The target was a bacterial sequence annotated as acetylglutamate kinase, possibly just one domain of the protein. Its site was mostly helical, with hydrophobic side chains lying among acidic and polar ones, and the binder was a nanobody (VHH). All structures and binding effects here were predicted by computation, and none was measured in a lab.

Target sequence: MHAPAPIRRLVEKALHIRRLTPEIENEINYELTRLGYISDVDYEALELLMSEMDAGRIKLVPNL

Starting nanobody: EVQLLESGGGEVQPGGSLRLSCAASGFTFRISFMSWYRQAPGKQREWVSVINMFGSASYAESVKGRFTISRDNAKNTLYLQMSSLRAEDTAVYYCAKEYPGLTTGREEDVDYWGQGTLVTVKP

Modelled complex:
């Protein structure tokens, strides 16, 4: 059994490059679909990401 | 517990516009995937649009370019802006809360349904 792909690491990537790319977004969506729920740890990570996006420090990169 | 309350339906002329609203409560709206479905008389309910927690949206081909889904997380409200309305858009429109994750417009992924709001596009 593989360890779950950590949404925390995907959020850390987005924070580091200051962009939520379609690749990172799709990986987050895949993990949420696989899990079927949002754990407290993952919720905190996603809230941080969304707060940084609200503040303009992270840009959502559109699909082309 | 979970409540989804649609509003904004009514009668409109072809080419007209309407904005549907869905007031949500009983769950954490900000991290939700939210969608609109519709059911025309005598037809199966069909997916219209979905928006994820990040604001990324997808649309059924039949409404692309005419409808815009949006969300206001501060008001816990989902919207559907409908423009260039046609007779075939006549239906009951449903707000839906999806399970977390990527949705492909499948009713089996819907966690909770609203009661629906009727949109009638007059000939």
């Amino acid at each position: 059994m593989h360890a779950p792909a950590p949404i925390r690491r995907l959020v850390e990537k987005a924070l580091h490059i200051r962009r939520l790319t379609p690749e990172i977004e799709n990986e987050i969506n895949y993990e949420l679909t696989r899990l079927g729920y949002i754990s407290d740890v993952d919720y905190e990570a996603l809230e941080l990401l969304m707060s940084e996006m609200d503040a303009g420090r992270i840009k959502l990169v559109p699909n082309l | 517990e979970v409540q989804l309350l649609e509003s904004g339906g009514g009668e409109v002329q072809p080419g007209g516009s309407l904005r549907l609203s869905c007031a949500a409560s009983g769950f954490t709206f900000r991290i939700s995937f939210m969608s609109w479905y519709r059911q025309a008389p005598g037809k199966q309910r069909e997916w219209v649009s979905v928006i994820n927690m990040f604001g990324s949206a997808s649309y059924a081909e039949s409404v692309k370019g005419r409808f815009t889904i949006s969300r206001d997380n501060a008001k816990n409200t989902l919207y559907l802006q409908m423009s260039s309305l046609r007779a075939e858009d006549t239906a009951v429109y449903y707000c839906a809360k999806e399970y977390p994750g990527l949705t492909t417009g499948r009713e089996e992924d819907v966690d909770y349904w609203g009661q629906g709001t009727l949109v009638t596009v007059k000939p």

Residues are numbered sequentially along each chain, not by an antibody scheme. Each step changed the binder and was compared with the best design so far.

## Step 1: S56->T and L102->Q

Once S56->T and L102->Q were made, the predicted interaction was greatly strengthened. In CDR2, T56 kept serine's hydrogen bond to target E25 and also packed against it, plausibly through the extra methyl group. In CDR3, L102 had grazed target N29 and T33, while Q102 brushed only T33. Both changes were carried forward, though neither could be credited alone.

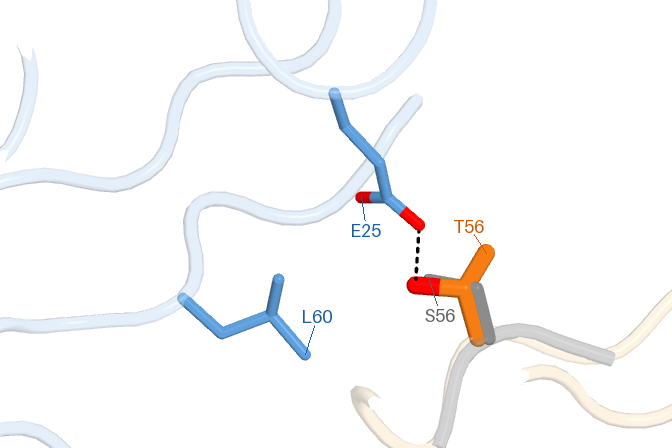
S56->T beside target E25 and L60, with the old side chain gray, the new one orange and target residues blue. These views use one predicted model apiece and draw its polar contacts as dashes; a bond that most other predictions lack is treated as absent in the text.

## Step 2: G101->Y

With G101->Y in place, predicted binding was weaker than for the best design so far. This CDR3 glycine had made a backbone hydrogen bond to target T33. Tyrosine instead lay against target L32 and I38, which lost their contacts with binder F33 and P100, respectively. The ring seemed to displace its own neighbours, and G101 stayed.

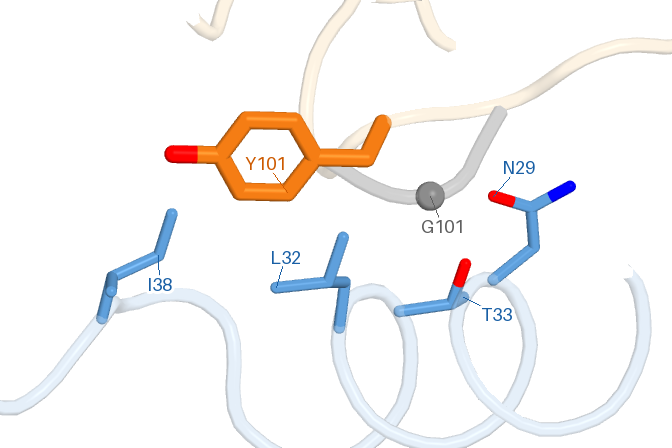
G101->Y with target N29, L32, T33 and I38.

## Step 3: N52->S

Upon N52->S, the complex was predicted to form far more readily. Either side chain at this CDR2 position hydrogen-bonded to target E25, but now binder F54 also reached target L46, and binder Q102 gained a hydrogen bond to target T33. The shorter serine may have let the loop settle closer. It was kept.

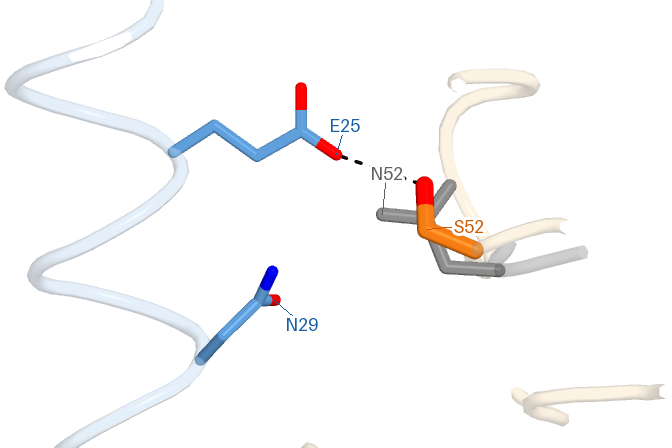
N52->S with target E25 and N29.

## Step 4: M53->Y and T103->H

Computed binding after M53->Y and T103->H was much weaker. M53 in CDR2 had rested against target L46 and M50, while T103 in CDR3 only skimmed target N29. The variant could not be placed reliably on the target and was dropped. A rigid ring may have crowded methionine's space, but either change could have been responsible.

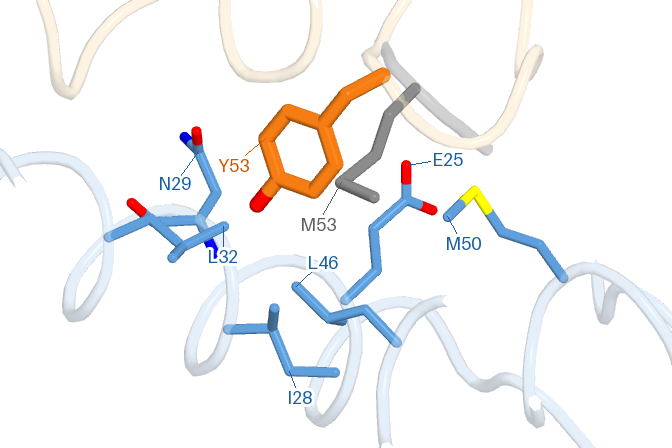
M53->Y among target I28, L32, L46 and M50.

## Step 5: I31->L and S52->F

Once I31->L and S52->F were made, the modelled interaction was badly undermined. I31 in CDR1 had contacted target I38 and Y43, and binder S52 had bonded to target E25. No dependable complex emerged, and the pair was discarded. Phenylalanine is bulky and lacks a hydroxyl to offer E25, which made it a suspect without clearing leucine.

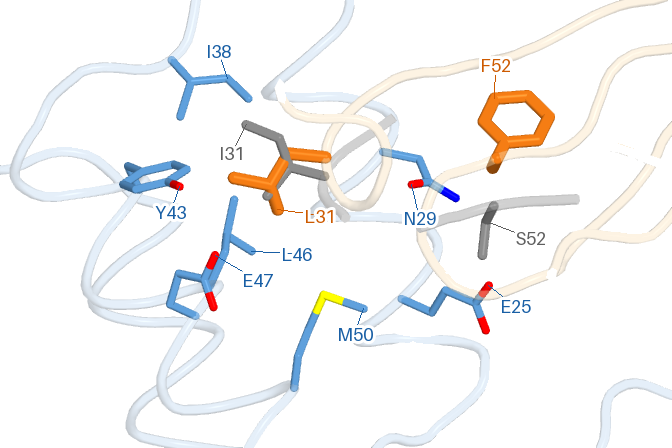
I31->L and S52->F with target E25, N29, I38 and Y43.

## Step 6: R30->E and G101->N

With R30->E and G101->N in place, expected binding was far weaker, and the binder's position became uncertain. R30 in CDR1 had formed salt bridges with target E47 and D54, which glutamate would probably repel. Asparagine might also have disturbed the backbone bond from binder G101 to target T33. Neither change was kept.

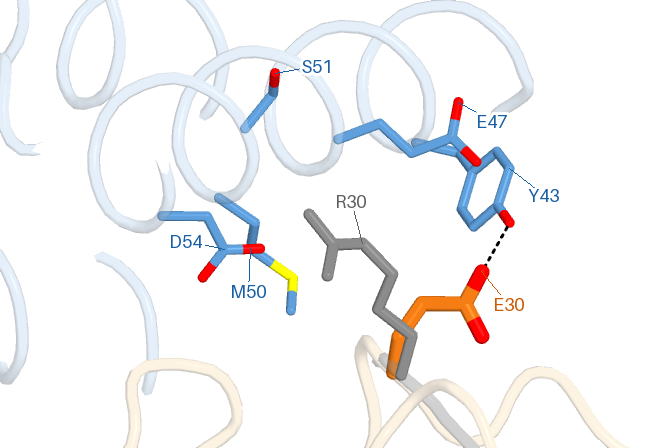
R30->E with target Y43, E47, M50, S51 and D54.

## Step 7: F33->Y

Upon F33->Y, the modelled complex formed more readily. The CDR1 ring still lay against target N29 and L32, and tyrosine added a hydrogen bond to N29, whose amide is a natural partner for a hydroxyl. That apparently outweighed losing the bond between binder Q102 and target T33. Y33 joined the best design so far.

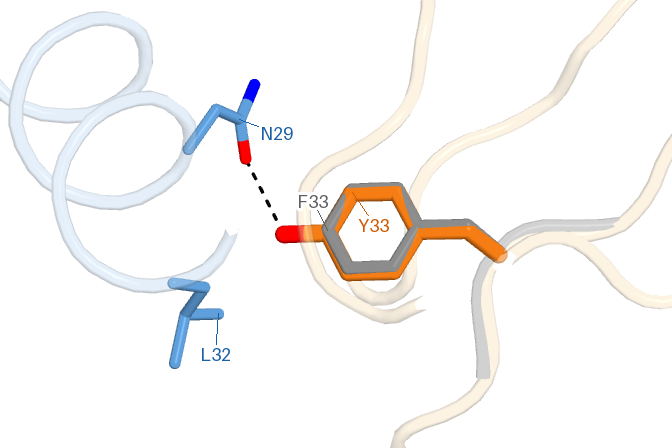
F33->Y with target N29 and L32.

## Step 8: Y33->L

Predicted binding after Y33->L was weaker. Leucine held no consistent contact with the target, giving up both the packing against N29 and L32 and the bond to N29, probably for lack of reach and a polar tip. The backbone bond to target T33 also shifted from binder G101 to Q102. Y33 was retained.

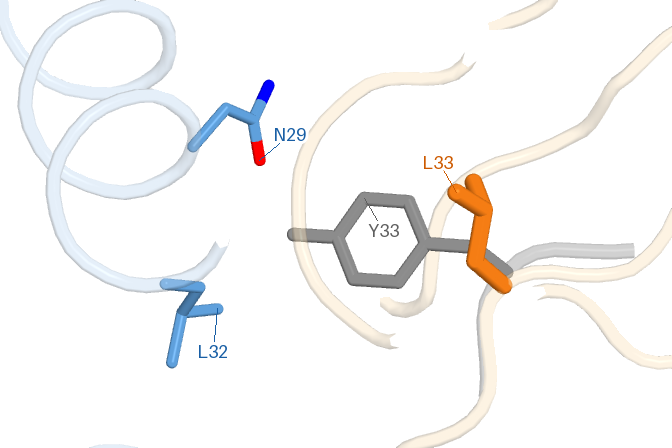
Y33->L with target N29 and L32.

## Step 9: M53->L

Once M53->L was made, the computed interaction was severely undermined. Methionine's contacts with target L46 and M50 gave way to a model with no trustworthy arrangement, so M53 stayed. Leucine is also hydrophobic and similar in size, which suggested that methionine's flexible, unbranched shape mattered here.

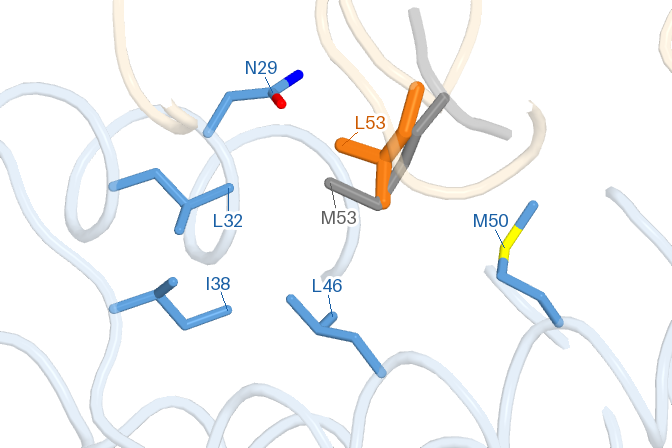
M53->L with target N29, L32, I38, L46 and M50.

## Step 10: F54->D and G101->D

With F54->D and G101->D in place, predicted binding was far weaker than for the best design so far. F54 in CDR2 had nestled among target L20, E25, I28, L46, L49, M50 and M53. Aspartate would bring a negative charge into that largely oily pocket, while the second change put the backbone bond to target T33 at risk. These remained inferences, since the variant had no reliable placement. It was set aside.

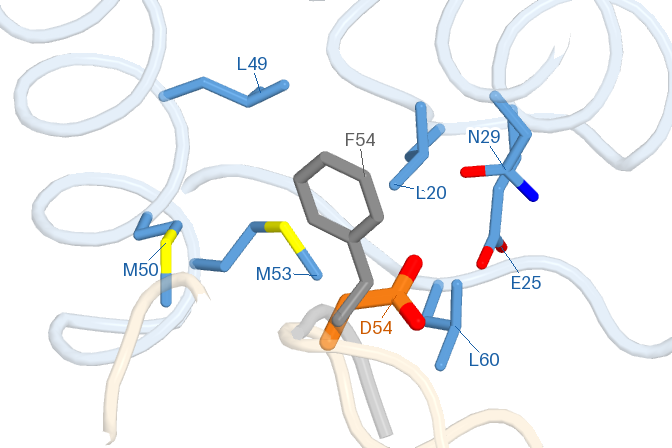
F54->D, laid onto the earlier design's pose, with target L20, E25, L49, M50 and M53.

## Step 11: M53->V and T103->N

Upon M53->V and T103->N, the complex was expected to form much less readily, and its geometry was unresolved. Short, branched valine may have failed to fit against target L46 and M50 as methionine did. Binder T103 had been only lightly in touch with target N29, though its replacement could have contributed. Both changes were dropped.

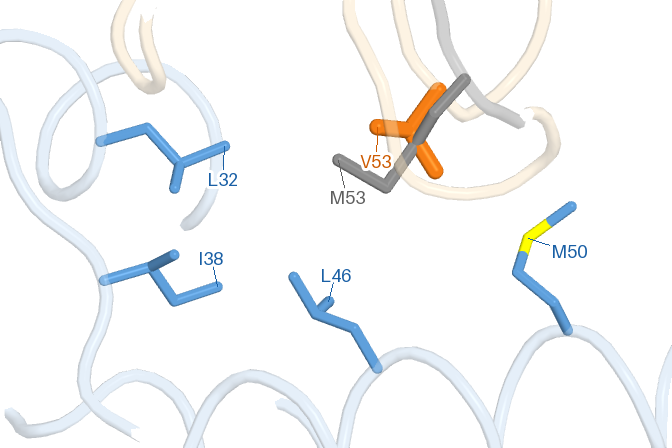
M53->V with target L32, I38, L46 and M50.

## Step 12: M53->I

Modelled binding after M53->I was much weaker. Isoleucine yielded no credible bound structure to compare with methionine's packing against target L46 and M50. As with leucine, a single branched replacement was enough, again pointing to shape over simple hydrophobicity. The binder kept M53.

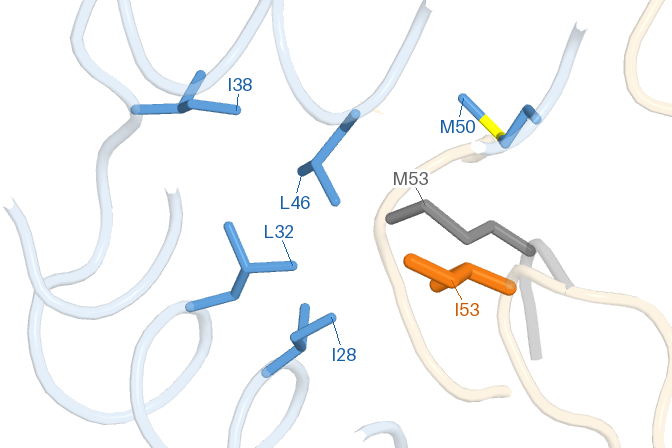
M53->I with target I28, L32, I38, L46 and M50.

## Step 13: S52->N and T56->S

Once S52->N and T56->S were made, the predicted interaction was undermined. Both restored starting residues still hydrogen-bonded to target E25, but threonine's packing against it was gone. The fit around this glutamate seemed to matter beyond the bonds themselves, and S52 and T56 remained.

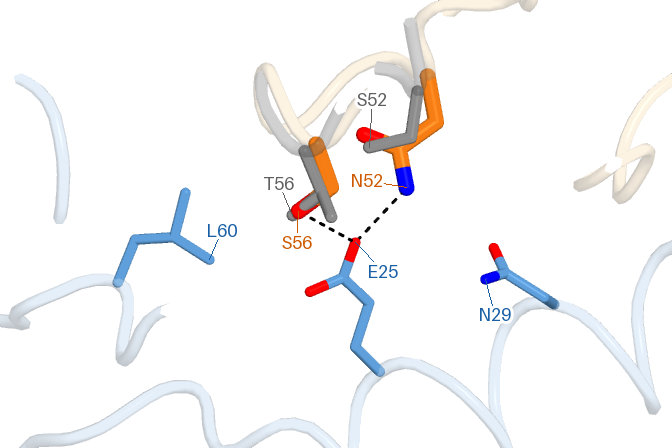
S52->N and T56->S with target E25, N29 and L60.

## Step 14: T56->Y

With T56->Y in place, computed binding was weaker. Tyrosine bonded to the backbone of target L20 and V61 and spread across L20, P22, E25 and L60 through N63. However, the hydrogen bond to E25 disappeared, and binder F54 lost touch with target M53. The wider footprint apparently did not repay those losses, so T56 stayed.

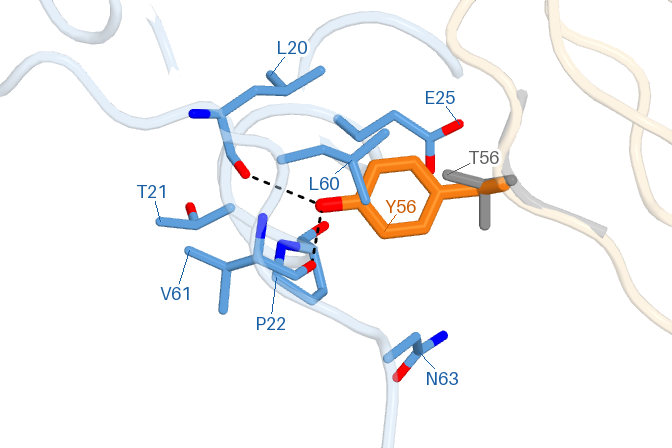
T56->Y with target L20, P22, E25, L60, V61 and N63.

## Step 15: Q102->G

Upon Q102->G, the complex was predicted to form far less readily. Both residues only grazed target T33. Elsewhere, binder T28 gained contact with target Y43, and binder R30 stopped packing against target E47. These contacts did not explain so large a drop, although a second consecutive glycine might have loosened CDR3. Q102 was retained.

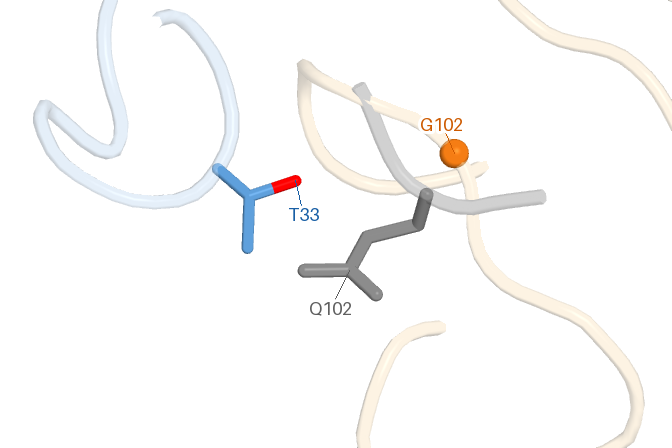
Q102->G with target T33.

## Step 16: F54->Y and Q102->H

Expected binding after F54->Y and Q102->H was much weaker. Y54 bonded to target N29 and still touched L20, E25 and L49, but lost target I28, L46, M50 and M53, while H102 leaned on target T33. Other contacts shifted around binder R30, I31 and P100, and binder S52 lost its bond to target E25. The hydroxyl may have kept the ring from seating in the pocket, but histidine's share could not be separated. Neither change was kept.

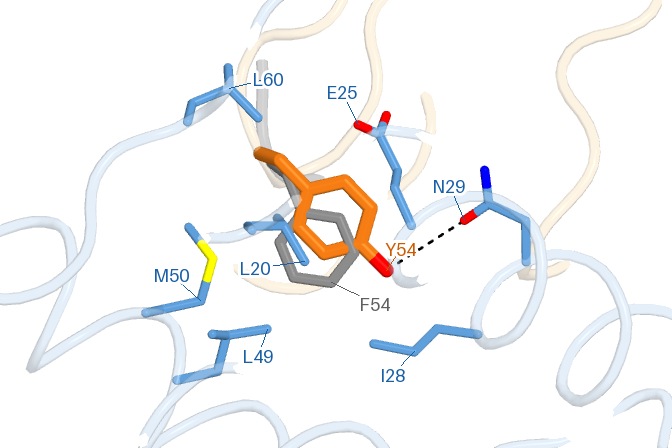
F54->Y with target L20, E25, I28, N29, L49 and M50.

## The final design and what the predictions favored

The best design overall came from step 7. It carried F33->Y, N52->S, S56->T and L102->Q, was predicted to bind far better than the start, and had a confidently modelled interface.

Final nanobody: EVQLLESGGGEVQPGGSLRLSCAASGFTFRISYMSWYRQAPGKQREWVSVISMFGTASYAESVKGRFTISRDNAKNTLYLQMSSLRAEDTAVYYCAKEYPGQTTGREEDVDYWGQGTLVTVKP

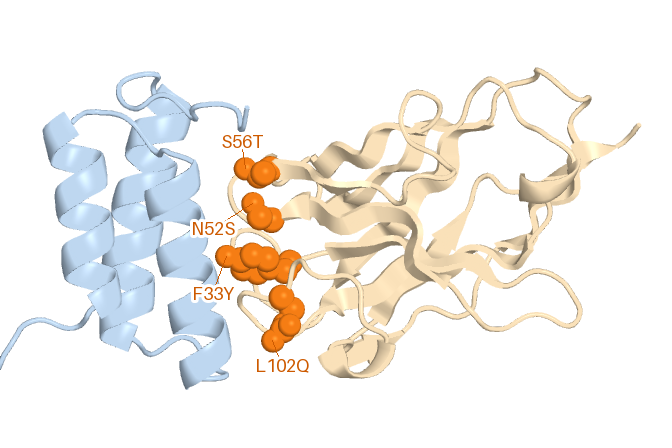
The whole final complex, with the target pale blue, the binder pale orange and side chains that differ from the start as orange spheres.

The predictions favored a hydrophobic centre in CDR2, with phenylalanine at binder position 54 filling the pocket and unbranched methionine at 53 against target L46 and M50. Around it they favored small hydroxyl residues, S52 and T56, at target E25. In CDR1, Y33 offered a ring and a hydrogen bond to target N29, I31 covered target I38 and Y43, and positive R30 met target E47 and D54. CDR3 did best with glycine at 101 and glutamine at 102. The evidence for binder R30, I31 and F54 was less direct, because they were only changed in pairs.

The models argued against branched side chains at binder position 53, large rings at 56 or 101, leucine at 33 and glycine at 102. Less certainly, they disfavored negative charge at 30, bulk at 52 and polar groups at 54.